# Changing an antibody Fv against a sigma-70 region 2 protein

The target is an RNA polymerase sigma-70 region 2 domain-containing protein from unclassified Elusimicrobiota.

Target sequence: MLKSYHARYKKISLAKERKLIARAQNGSRKSRDELVLRHLSFIAFRLNIKVFSPYLQQYGEDMFSAAIPILYQKVTSYNLNYKDRTGKHRPVRFSSYIWKRIDGFIIDYLRKEFRTIPLASATTGEIKIVHPRHHP

Starting Fv, with VH and VL each numbered sequentially: VH: QVKLVQSGAEVKKPGASVKVSCKASGYTFTDYDIAWVRQAPGQGLEWIGEIDPKDGETNYAQKFQGRATMTADTSTSTVYMELSSLRSEDTAVYYCARHDDDGIAMDVWGQGTTVTVSS VL: DIQMTQSPSSLSASVGDRVTITCQASQDIYSFLNWYQQKPGKAPKLLIYYTDKLQSGVPSRFSGSGSGTDYTFTISSLQPEDIATYYCQQFMSDRETFGGGTKVEIK

Computed backbone of the complex, before any changes:
């Protein structure tokens, strides 16, 4: 399931992406849905980076489904007129705009799941939470 | 060569329909949207609508909603625009035009088709 | 639909003059604006896309600028072959619209 979204959508230009965002904000359901569909692979990408493989197998589809509404929210909040601190227009990819929100969601989801499922160290018997590590 | 070739001039009576064709060549037909734009004598350009040939999905200007129908035939690389319930104010040159691959601008235009509506 | 108000509707200028045409949109169009040239009896020709990007093969005397609702098209030094009608067109909405056009003539 997660891999199939990656294969279906080629990368599009920044100009086309911004047009989809603008038309979505102006009421186009088609543009909104296309933009969201094109970023499902980004959710899957972040999950694969942030989540240790056994947890990904167990919770991956639930986290993926729960993250989709975030895409819809971020389409609405994207600022097409963004200017950097020098006052210059600096348009960014939608993925660059959303990635911290997606990663934050993943971390919060895993933290909630592991508050009641402690992980014991085999050597000390100590219970601790282990975070998945981002791989370069 | 990327090219759009339109059907010939039409003369119609009020209340009739007209169907104009636009044959595309020199590119992958299903990769680019086709728009229709008209121009009445001495007047400006008026966007009618567009079609995505890949799935047949259309968008029409509010003024033409319910009167214009666009279709695409991928086997002949041809787009059609049908305008029903014709009136004298529908007398115009009708252009088809291709959007670029990003859908930003109409970068290739047909030669135009003159439609005259008169009693 | 987004209304595009183009000014002036016509103008006359001498060869070598700077010509300026404006378009105002009824709402923010986020620089999603193109400029077309149409000579009598011909199909329109794309000159400038996305506010300020020059189409391939278009002379550098043509330029565009603007943001928000207000956009400007400029011919830095008018040439005889620039006699035409010029149109702005927004593509922010999936129902695209043209400005009313500006007829440019030589004095």
């Amino acid at each position: 399931m997660l891999k199939s979204y990656h294969a279906r959508y080629k990368k599009i230009s920044l100009a086309k992406e911004r047009k989809l965002i603008a038309r979505a904000q102006n009421g186009s359901r088609k543009s909104r849905d296309e933009l969201v569909l094109r970023h499902l692979s980004f959710i899957a990408f972040r999950l694969n980076i942030k989540v240790f493989s056994p947890y990904l197998q167990q919770y991956g589809e639930d986290m993926f489904s729960a993250a989709i509404p975030i895409l819809y929210q971020k389409v609405t909040s994207y600022n097409l007129n963004y200017k950097d601190r020098t006052g210059k227009h600096r348009p960014v990819r939608f993925s660059s705009y959303i990635w911290k929100r997606i990663d934050g969601f993943i971390i919060d989801y895993l933290r909630k799941e592991f508050r009641t499922i402690p992980l014991a160290s085999a050597t000390t018997g100590e219970i601790k939470i282990v975070h998945p590590r981002h791989h370069p | 060569q990327v090219k759009l070739v339109q059907s010939g001039a039409e003369v119609k009576k009020p209340g009739a329909s007209v169907k104009v064709s636009c044959k595309a060549s020199g590119y992958t037909f299903t990769d680019y949207d086709i728009a229709w734009v008209r121009q009445a004598p001495g007047q400006g350009l008026e966007w009618i609508g567009e079609i995505d040939p890949k799935d047949g999905e259309t968008n029409y200007a509010q003024k033409f909603q319910g009167r214009a129908t666009m279709t695409a035939d991928t086997s002949t690389s041809t787009v059609y625009m049908e305008l029903s319930s014709l009136r004298s104010e529908d007398t115009a040159v009708y252009y088809c035009a291709r959007h670029d691959d990003d859908g930003i601008a109409m970068d290739v235009w047909g030669q135009g088709t003159t439609v005259t509506v008169s009693s | 639909d987004i209304q595009m108000t183009q000014s002036p509707s016509s103008l006359s200028a001498s060869v070598g003059d700077r010509v300026t045409i404006t378009c105002q949109a009824s709402q923010d169009i986020y620089s999603f604006l193109n400029w077309y040239q149409q000579k009598p009896g011909k199909a329109p020709k794309l000159l400038i896309y996305y506010t300020d990007k020059l189409q391939s093969g278009v002379p550098s005397r043509f330029s565009g600028s603007g943001s928000g609702t207000d956009y400007t098209f400029t011919i830095s030094s008018l040439q005889p072959e620039d006699i035409a009608t010029y149109y702005c067109q927004q593509f922010m909405s999936d129902r695209e619209t043209f400005g009313g056009g500006t007829k440019v003539e030589i004095k």

All structures and binding effects here are model predictions, not experimental findings.

## Step 1: VL Met92→Arg

Met92 rests against target Ala22 and Asn26 and makes a backbone hydrogen bond to Arg23. What would you expect arginine to do to binding?

Result: Strengthen it, the model predicts. Arg92 keeps the packing and trades the Arg23 bond for one to Ala22's backbone, so its guanidinium group may suit this spot. This variant becomes the parent sequence.

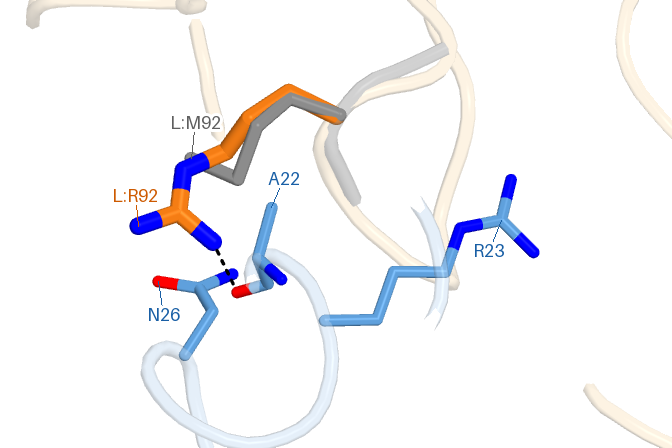
VL Met92→Arg, with the old side chain gray, the new one orange, and target Ala22, Arg23 and Asn26 blue. Throughout, dashed lines are the polar contacts of just the one model drawn; the text counts only contacts that most of the models share.

## Step 2: VH Glu57→Tyr / VL Arg92→Lys / VL Glu96→Leu

The glutamates form salt bridges with target Lys30 and Arg23, respectively, while Arg92 contacts Ala22 and Asn26. Would these changes leave binding unaffected?

Result: No, predicted binding drops sharply. Tyr57 still meets Lys30, but Lys92 and Leu96 only graze the target, and VL Asp94 loses its bond to target Ser28. Removing two salt bridges probably contributes. The parent sequence stays.

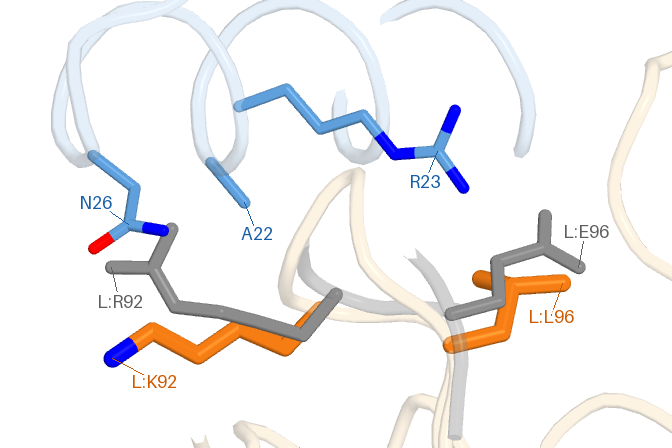
VL Arg92→Lys / Glu96→Leu beside target Ala22, Arg23 and Asn26.

## Step 3: VH Asp102→His / VH Gly103→Asp / VL Glu96→Arg

Asp102 contacts target Ser13, Lys16 and Lys19, Gly103 bonds to Lys19, and Glu96 pairs with Arg23. These changes would impair recognition: true?

Result: True, and severely in the model, which finds no reliable binding arrangement. Repulsion between Arg96 and target Arg23 is one possible cause. Nothing is kept.

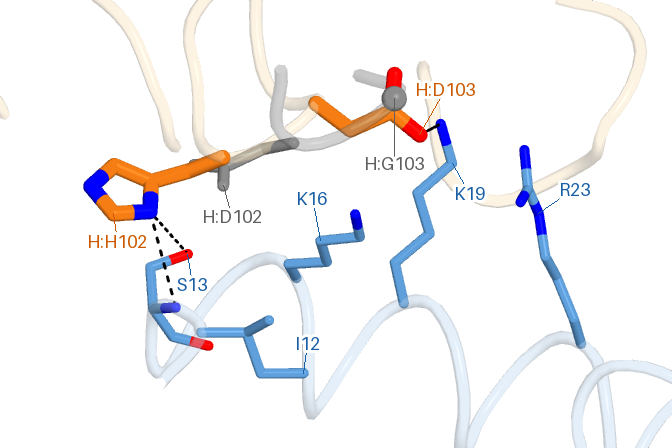
VH Asp102→His / Gly103→Asp near target Ser13, Lys16 and Lys19.

## Step 4: VL Phe32→Val / Tyr50→Glu / Arg92→Leu

Phe32 lies against target Arg18, Lys19 and Ala22, Tyr50 contacts Ala15 and Arg18, and Arg92 meets Ala22 and Asn26. Gain, loss or wash?

Result: A large predicted loss. The Fv cannot be placed with confidence, perhaps because two aromatic rings no longer cover the target helix. The changes are dropped.

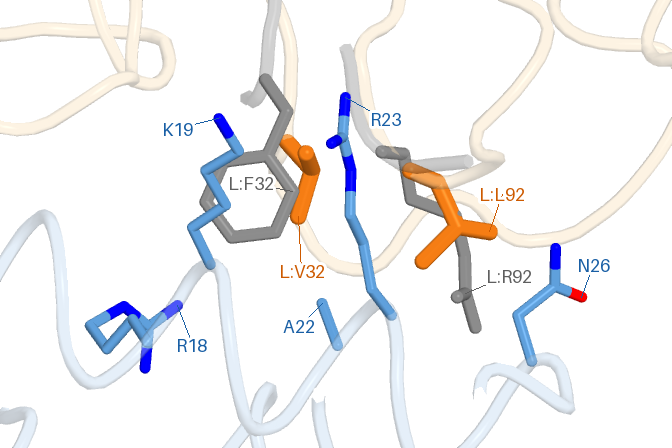
VL Phe32→Val / Arg92→Leu with target Arg18, Lys19, Ala22 and Asn26.

## Step 5: VL Tyr50→Ala / Phe91→Leu / Glu96→Lys

Tyr50 touches target Ala15 and Arg18, Phe91 contacts Lys19 and Arg23, and Glu96 pairs with Arg23. With these changes, is binding predicted to drop?

Result: Yes, steeply, and no dependable complex emerges. Lost aromatic surface and a positive charge facing Arg23 are both plausible causes. The parent sequence stands.

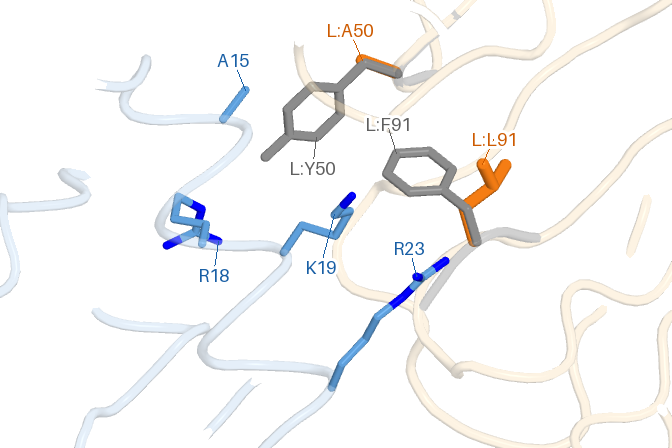
VL Tyr50→Ala / Phe91→Leu laid onto the earlier design's pose, with target Ala15, Arg18, Lys19 and Arg23.

## Step 6: VL Gln27→Phe

Gln27 only brushes target Asn26. Is phenylalanine an upgrade over the parent sequence?

Result: No, it is a predicted downgrade and is discarded. Phe27 finds no lasting contact, and VL Arg92 stops packing against target Ala22, suggesting an indirect cost.

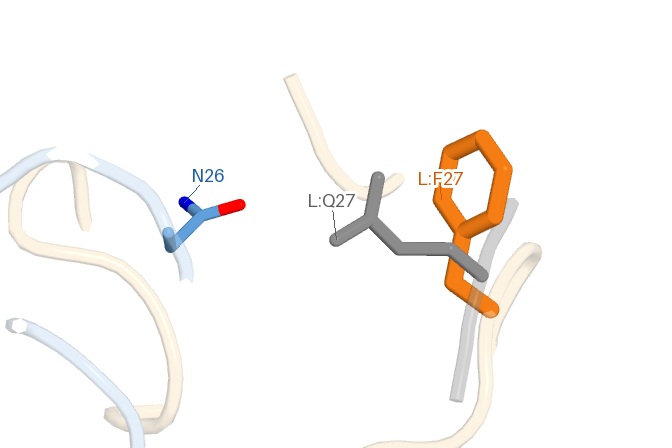
VL Gln27→Phe with target Asn26.

## Step 7: VL Asp28→Pro / Phe32→Leu / Ser93→Gly

Asp28 hydrogen-bonds to target Asn81, Phe32 covers Arg18, Lys19 and Ala22, and Ser93 makes a backbone bond to Arg23. What, if anything, should happen to binding?

Result: Probably nothing, by prediction. The Asn81 bond disappears and Leu32 misses Ala22, but Gly93 retains its bond. VL Arg92 exchanges its Ala22 and Asn26 contacts for a backbone bond to Arg23, which may compensate. The parent sequence stays.

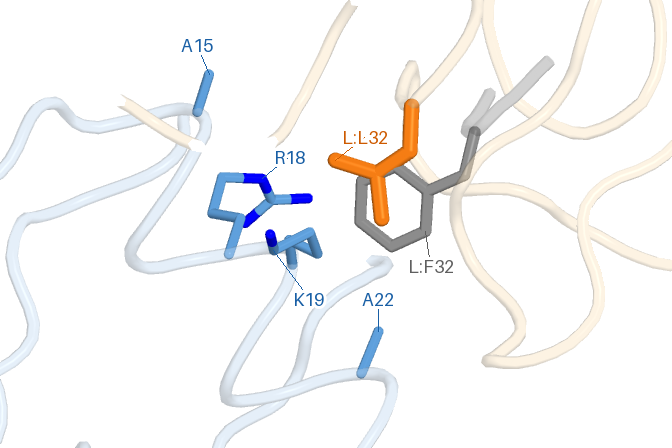
VL Phe32→Leu with target Arg18, Lys19 and Ala22.

## Step 8: VH Tyr32→Asn / VL Ser93→Thr / VL Asp94→Ile

Tyr32 has no stable target contact, Ser93 bonds to target Arg23, and Asp94 engages Arg23 and Ser28. Would binding be unaffected?

Result: Yes, essentially, as modelled. Thr93 adds packing against Asn26, while Ile94 lies against Arg23, Asn26 and Ser28, with a backbone bond to Asn26. These gains may offset the lost salt bridge and hydrogen bonds. Nothing carries forward.

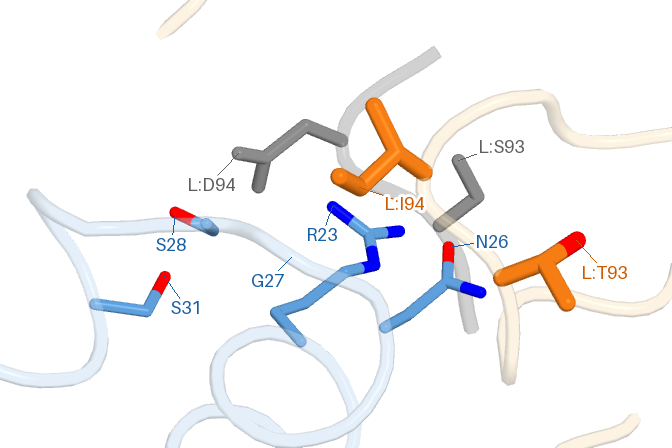
VL Ser93→Thr / Asp94→Ile beside target Arg23, Asn26 and Ser28.

## Step 9: VH Tyr32→Ser / VH Ile104→Leu / VL Ser93→Thr

Tyr32 lacks a lasting contact, Ile104 grazes target Ala15, and Ser93 bonds to Arg23. Recognition would suffer: true?

Result: Not true; predicted recognition improves. Leu104 settles against Ala15 and Thr93 keeps the backbone bond, although some contacts with target Lys19, Ala22 and Lys30 fade. Leucine's branching may fit the small alanine better, but no change is tested alone. All three enter the parent sequence.

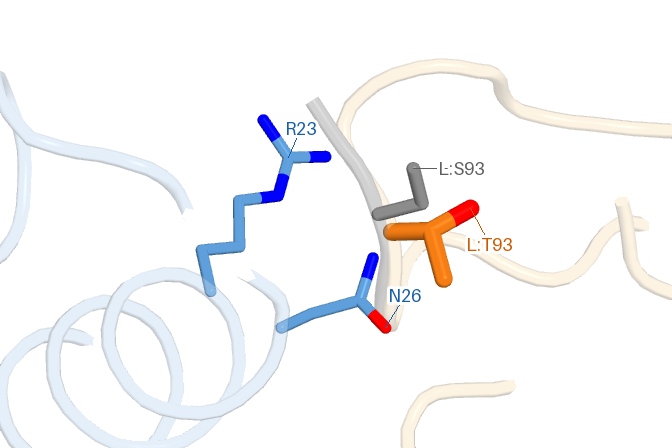
VL Ser93→Thr with target Arg23 and Asn26.

## Step 10: VL Thr93→Tyr

Thr93 makes a backbone hydrogen bond to target Arg23. Is tyrosine a gain, a loss or a wash?

Result: A large predicted loss, so threonine stays. Tyr93 keeps the bond and adds packing against Asn26, while VL Tyr30 gains a backbone bond to target Arg18. The contacts do not explain this outcome.

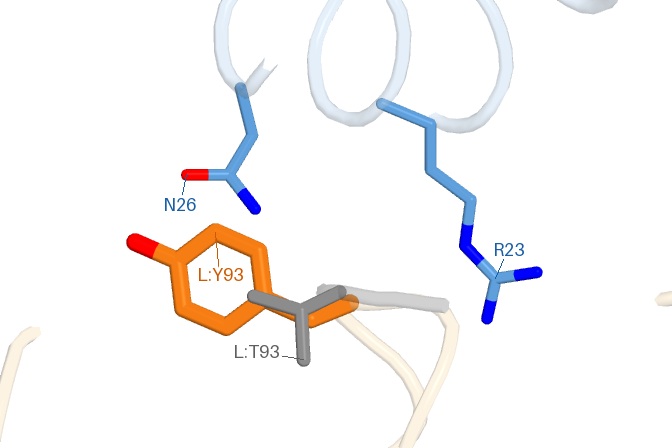
VL Thr93→Tyr with target Arg23 and Asn26.

## Step 11: VH Asp52→Glu / VL Tyr30→Leu / VL Phe91→Tyr

Asp52 pairs with target Lys30, Tyr30 spans Leu80 and Asn81, and Phe91 contacts Lys19 and Arg23. Assuming these changes, is binding predicted to drop?

Result: Yes, it is predicted to drop. Glu52 and Tyr91 preserve the old contacts, but Leu30 reaches only Leu80. Reduced coverage of that target loop may contribute. The parent sequence stands.

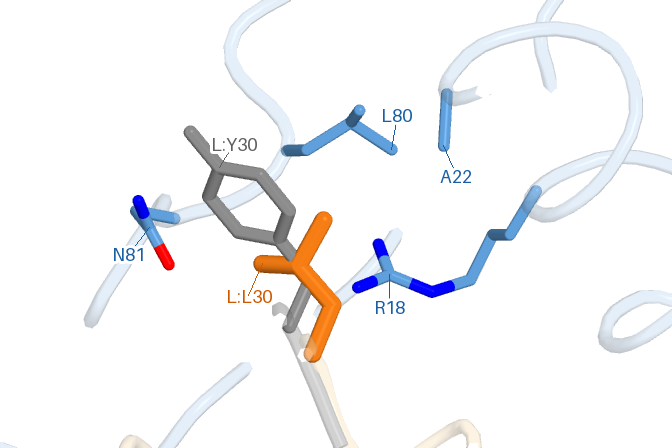
VL Tyr30→Leu beside target Leu80 and Asn81.

## Step 12: VH Asp102→Tyr

Asp102 hydrogen-bonds to target Ser13 and rests against Lys16. Is tyrosine an upgrade?

Result: No, it is a major predicted downgrade, leaving the binding arrangement uncertain. A small acid probably suits this lysine-rich patch better than a bulky ring. Aspartate stays.

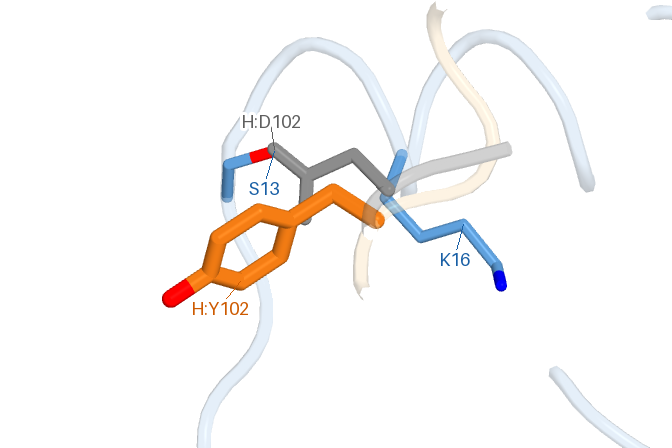
VH Asp102→Tyr with target Ser13 and Lys16.

## Step 13: VH Asp55→Gln / VL Tyr30→Glu / VL Asp94→Gln

The aspartates form salt bridges with target Lys30 and Arg23, respectively, and Tyr30 covers Leu80 and Asn81. What would these changes do to binding?

Result: Weaken it greatly, the model predicts. Both bridges vanish, as does one between VH Glu50 and Arg23, and Glu30 retains only Leu80. Neutral amides likely make poorer partners for these basic residues. Nothing is kept.

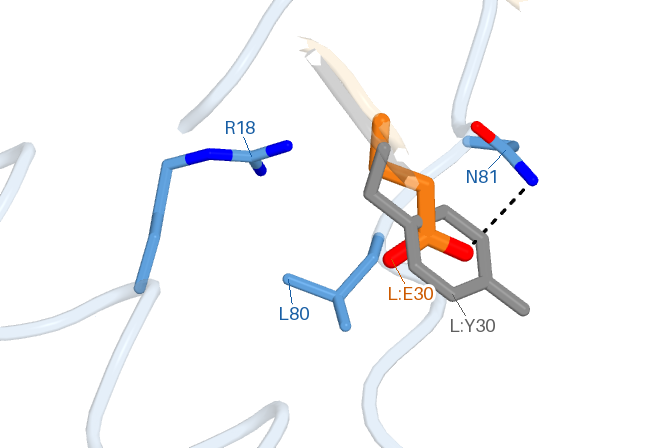
VL Tyr30→Glu with target Arg18, Leu80 and Asn81.

## Step 14: VH Asp52→Phe / VH Asp102→Phe / VL Tyr30→Phe

Asp52 pairs with target Lys30, Asp102 contacts Ser13 and Lys16, and Tyr30 meets Leu80 and Asn81. Would binding be unaffected?

Result: No, computed binding falls sharply, with no trustworthy placement of the Fv. As in step 12, a ring at VH 102 may be enough to explain this. The changes are dropped.

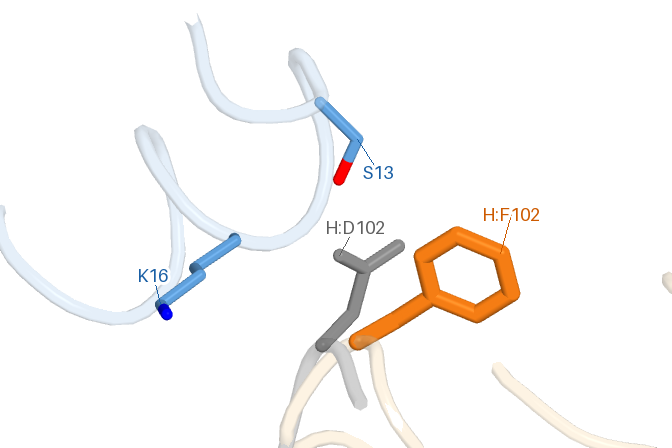
VH Asp102→Phe laid onto the earlier design's pose, with target Ser13 and Lys16.

## Step 15: VL Asp28→Arg / Tyr30→Ile / Phe91→Tyr

Asp28 bonds to target Asn81, Tyr30 covers Leu80 and Asn81, and Phe91 contacts Lys19 and Arg23. Recognition would be impaired: true?

Result: True, and the predicted loss is large. Arg28 and Tyr91 maintain the contacts, but Ile30 misses Asn81. Lost coverage and added positive charge against a basic target may both matter. The parent sequence stays.

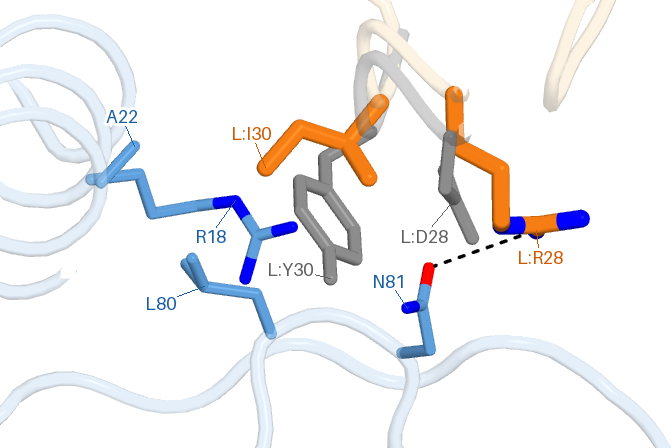
VL Asp28→Arg / Tyr30→Ile beside target Leu80 and Asn81.

## Step 16: VL Arg92→Gln

Arg92 now only skims target Ala22, Arg23 and Asn26. Gain, loss or wash?

Result: A predicted loss, even though Gln92 hydrogen-bonds to Asn26. The contacts leave this preference unexplained. Arginine stays.

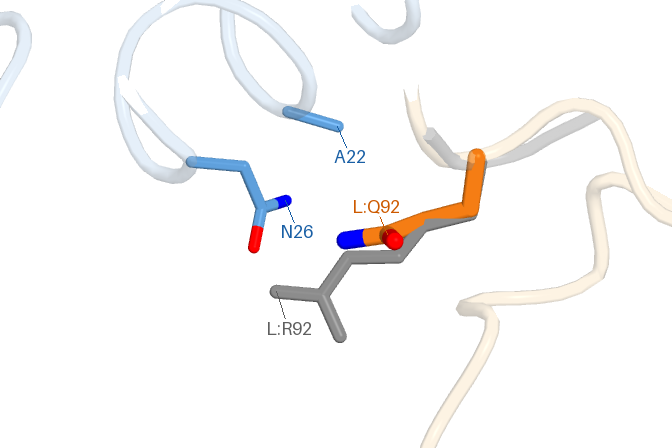
VL Arg92→Gln with target Ala22 and Asn26.

## VH Tyr32→Ser / VH Ile104→Leu / VL Met92→Arg / VL Ser93→Thr

The best design combines steps 1 and 9. It is predicted to bind far better than the start, with moderate confidence in the modelled interface.

Final sequence: VH: QVKLVQSGAEVKKPGASVKVSCKASGYTFTDSDIAWVRQAPGQGLEWIGEIDPKDGETNYAQKFQGRATMTADTSTSTVYMELSSLRSEDTAVYYCARHDDDGLAMDVWGQGTTVTVSS VL: DIQMTQSPSSLSASVGDRVTITCQASQDIYSFLNWYQQKPGKAPKLLIYYTDKLQSGVPSRFSGSGSGTDYTFTISSLQPEDIATYYCQQFRTDRETFGGGTKVEIK

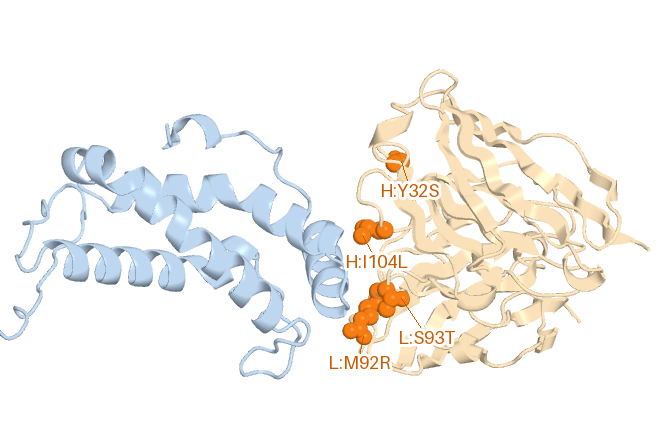
The final complex, with the target pale blue, the binder pale orange and side chains that differ from the start as orange spheres.

## What this target wants

The predictions favor acids facing the target's basic residues: VH Glu50, VL Asp94 and VL Glu96 around Arg23, and VH Asp52 and Asp55 at Lys30. VH Asp102, beside target Ser13 and Lys16, has the most direct support.

They also favor aromatic VL Phe32, Tyr50 and Phe91 along the target helix and VL Tyr30 over target Leu80 and Asn81, although these change only in combinations, one of which tolerates leucine at VL 32. Arginine is preferred to methionine or glutamine at VL 92, while VH Ser32, VH Leu104 and VL Thr93 help as a group.

The predictions argue against rings at VH 102, VL 27 and VL 93, and against combinations that remove several salt bridges or put a positive charge at VL 96. Extra contacts alone do not guarantee better predicted binding.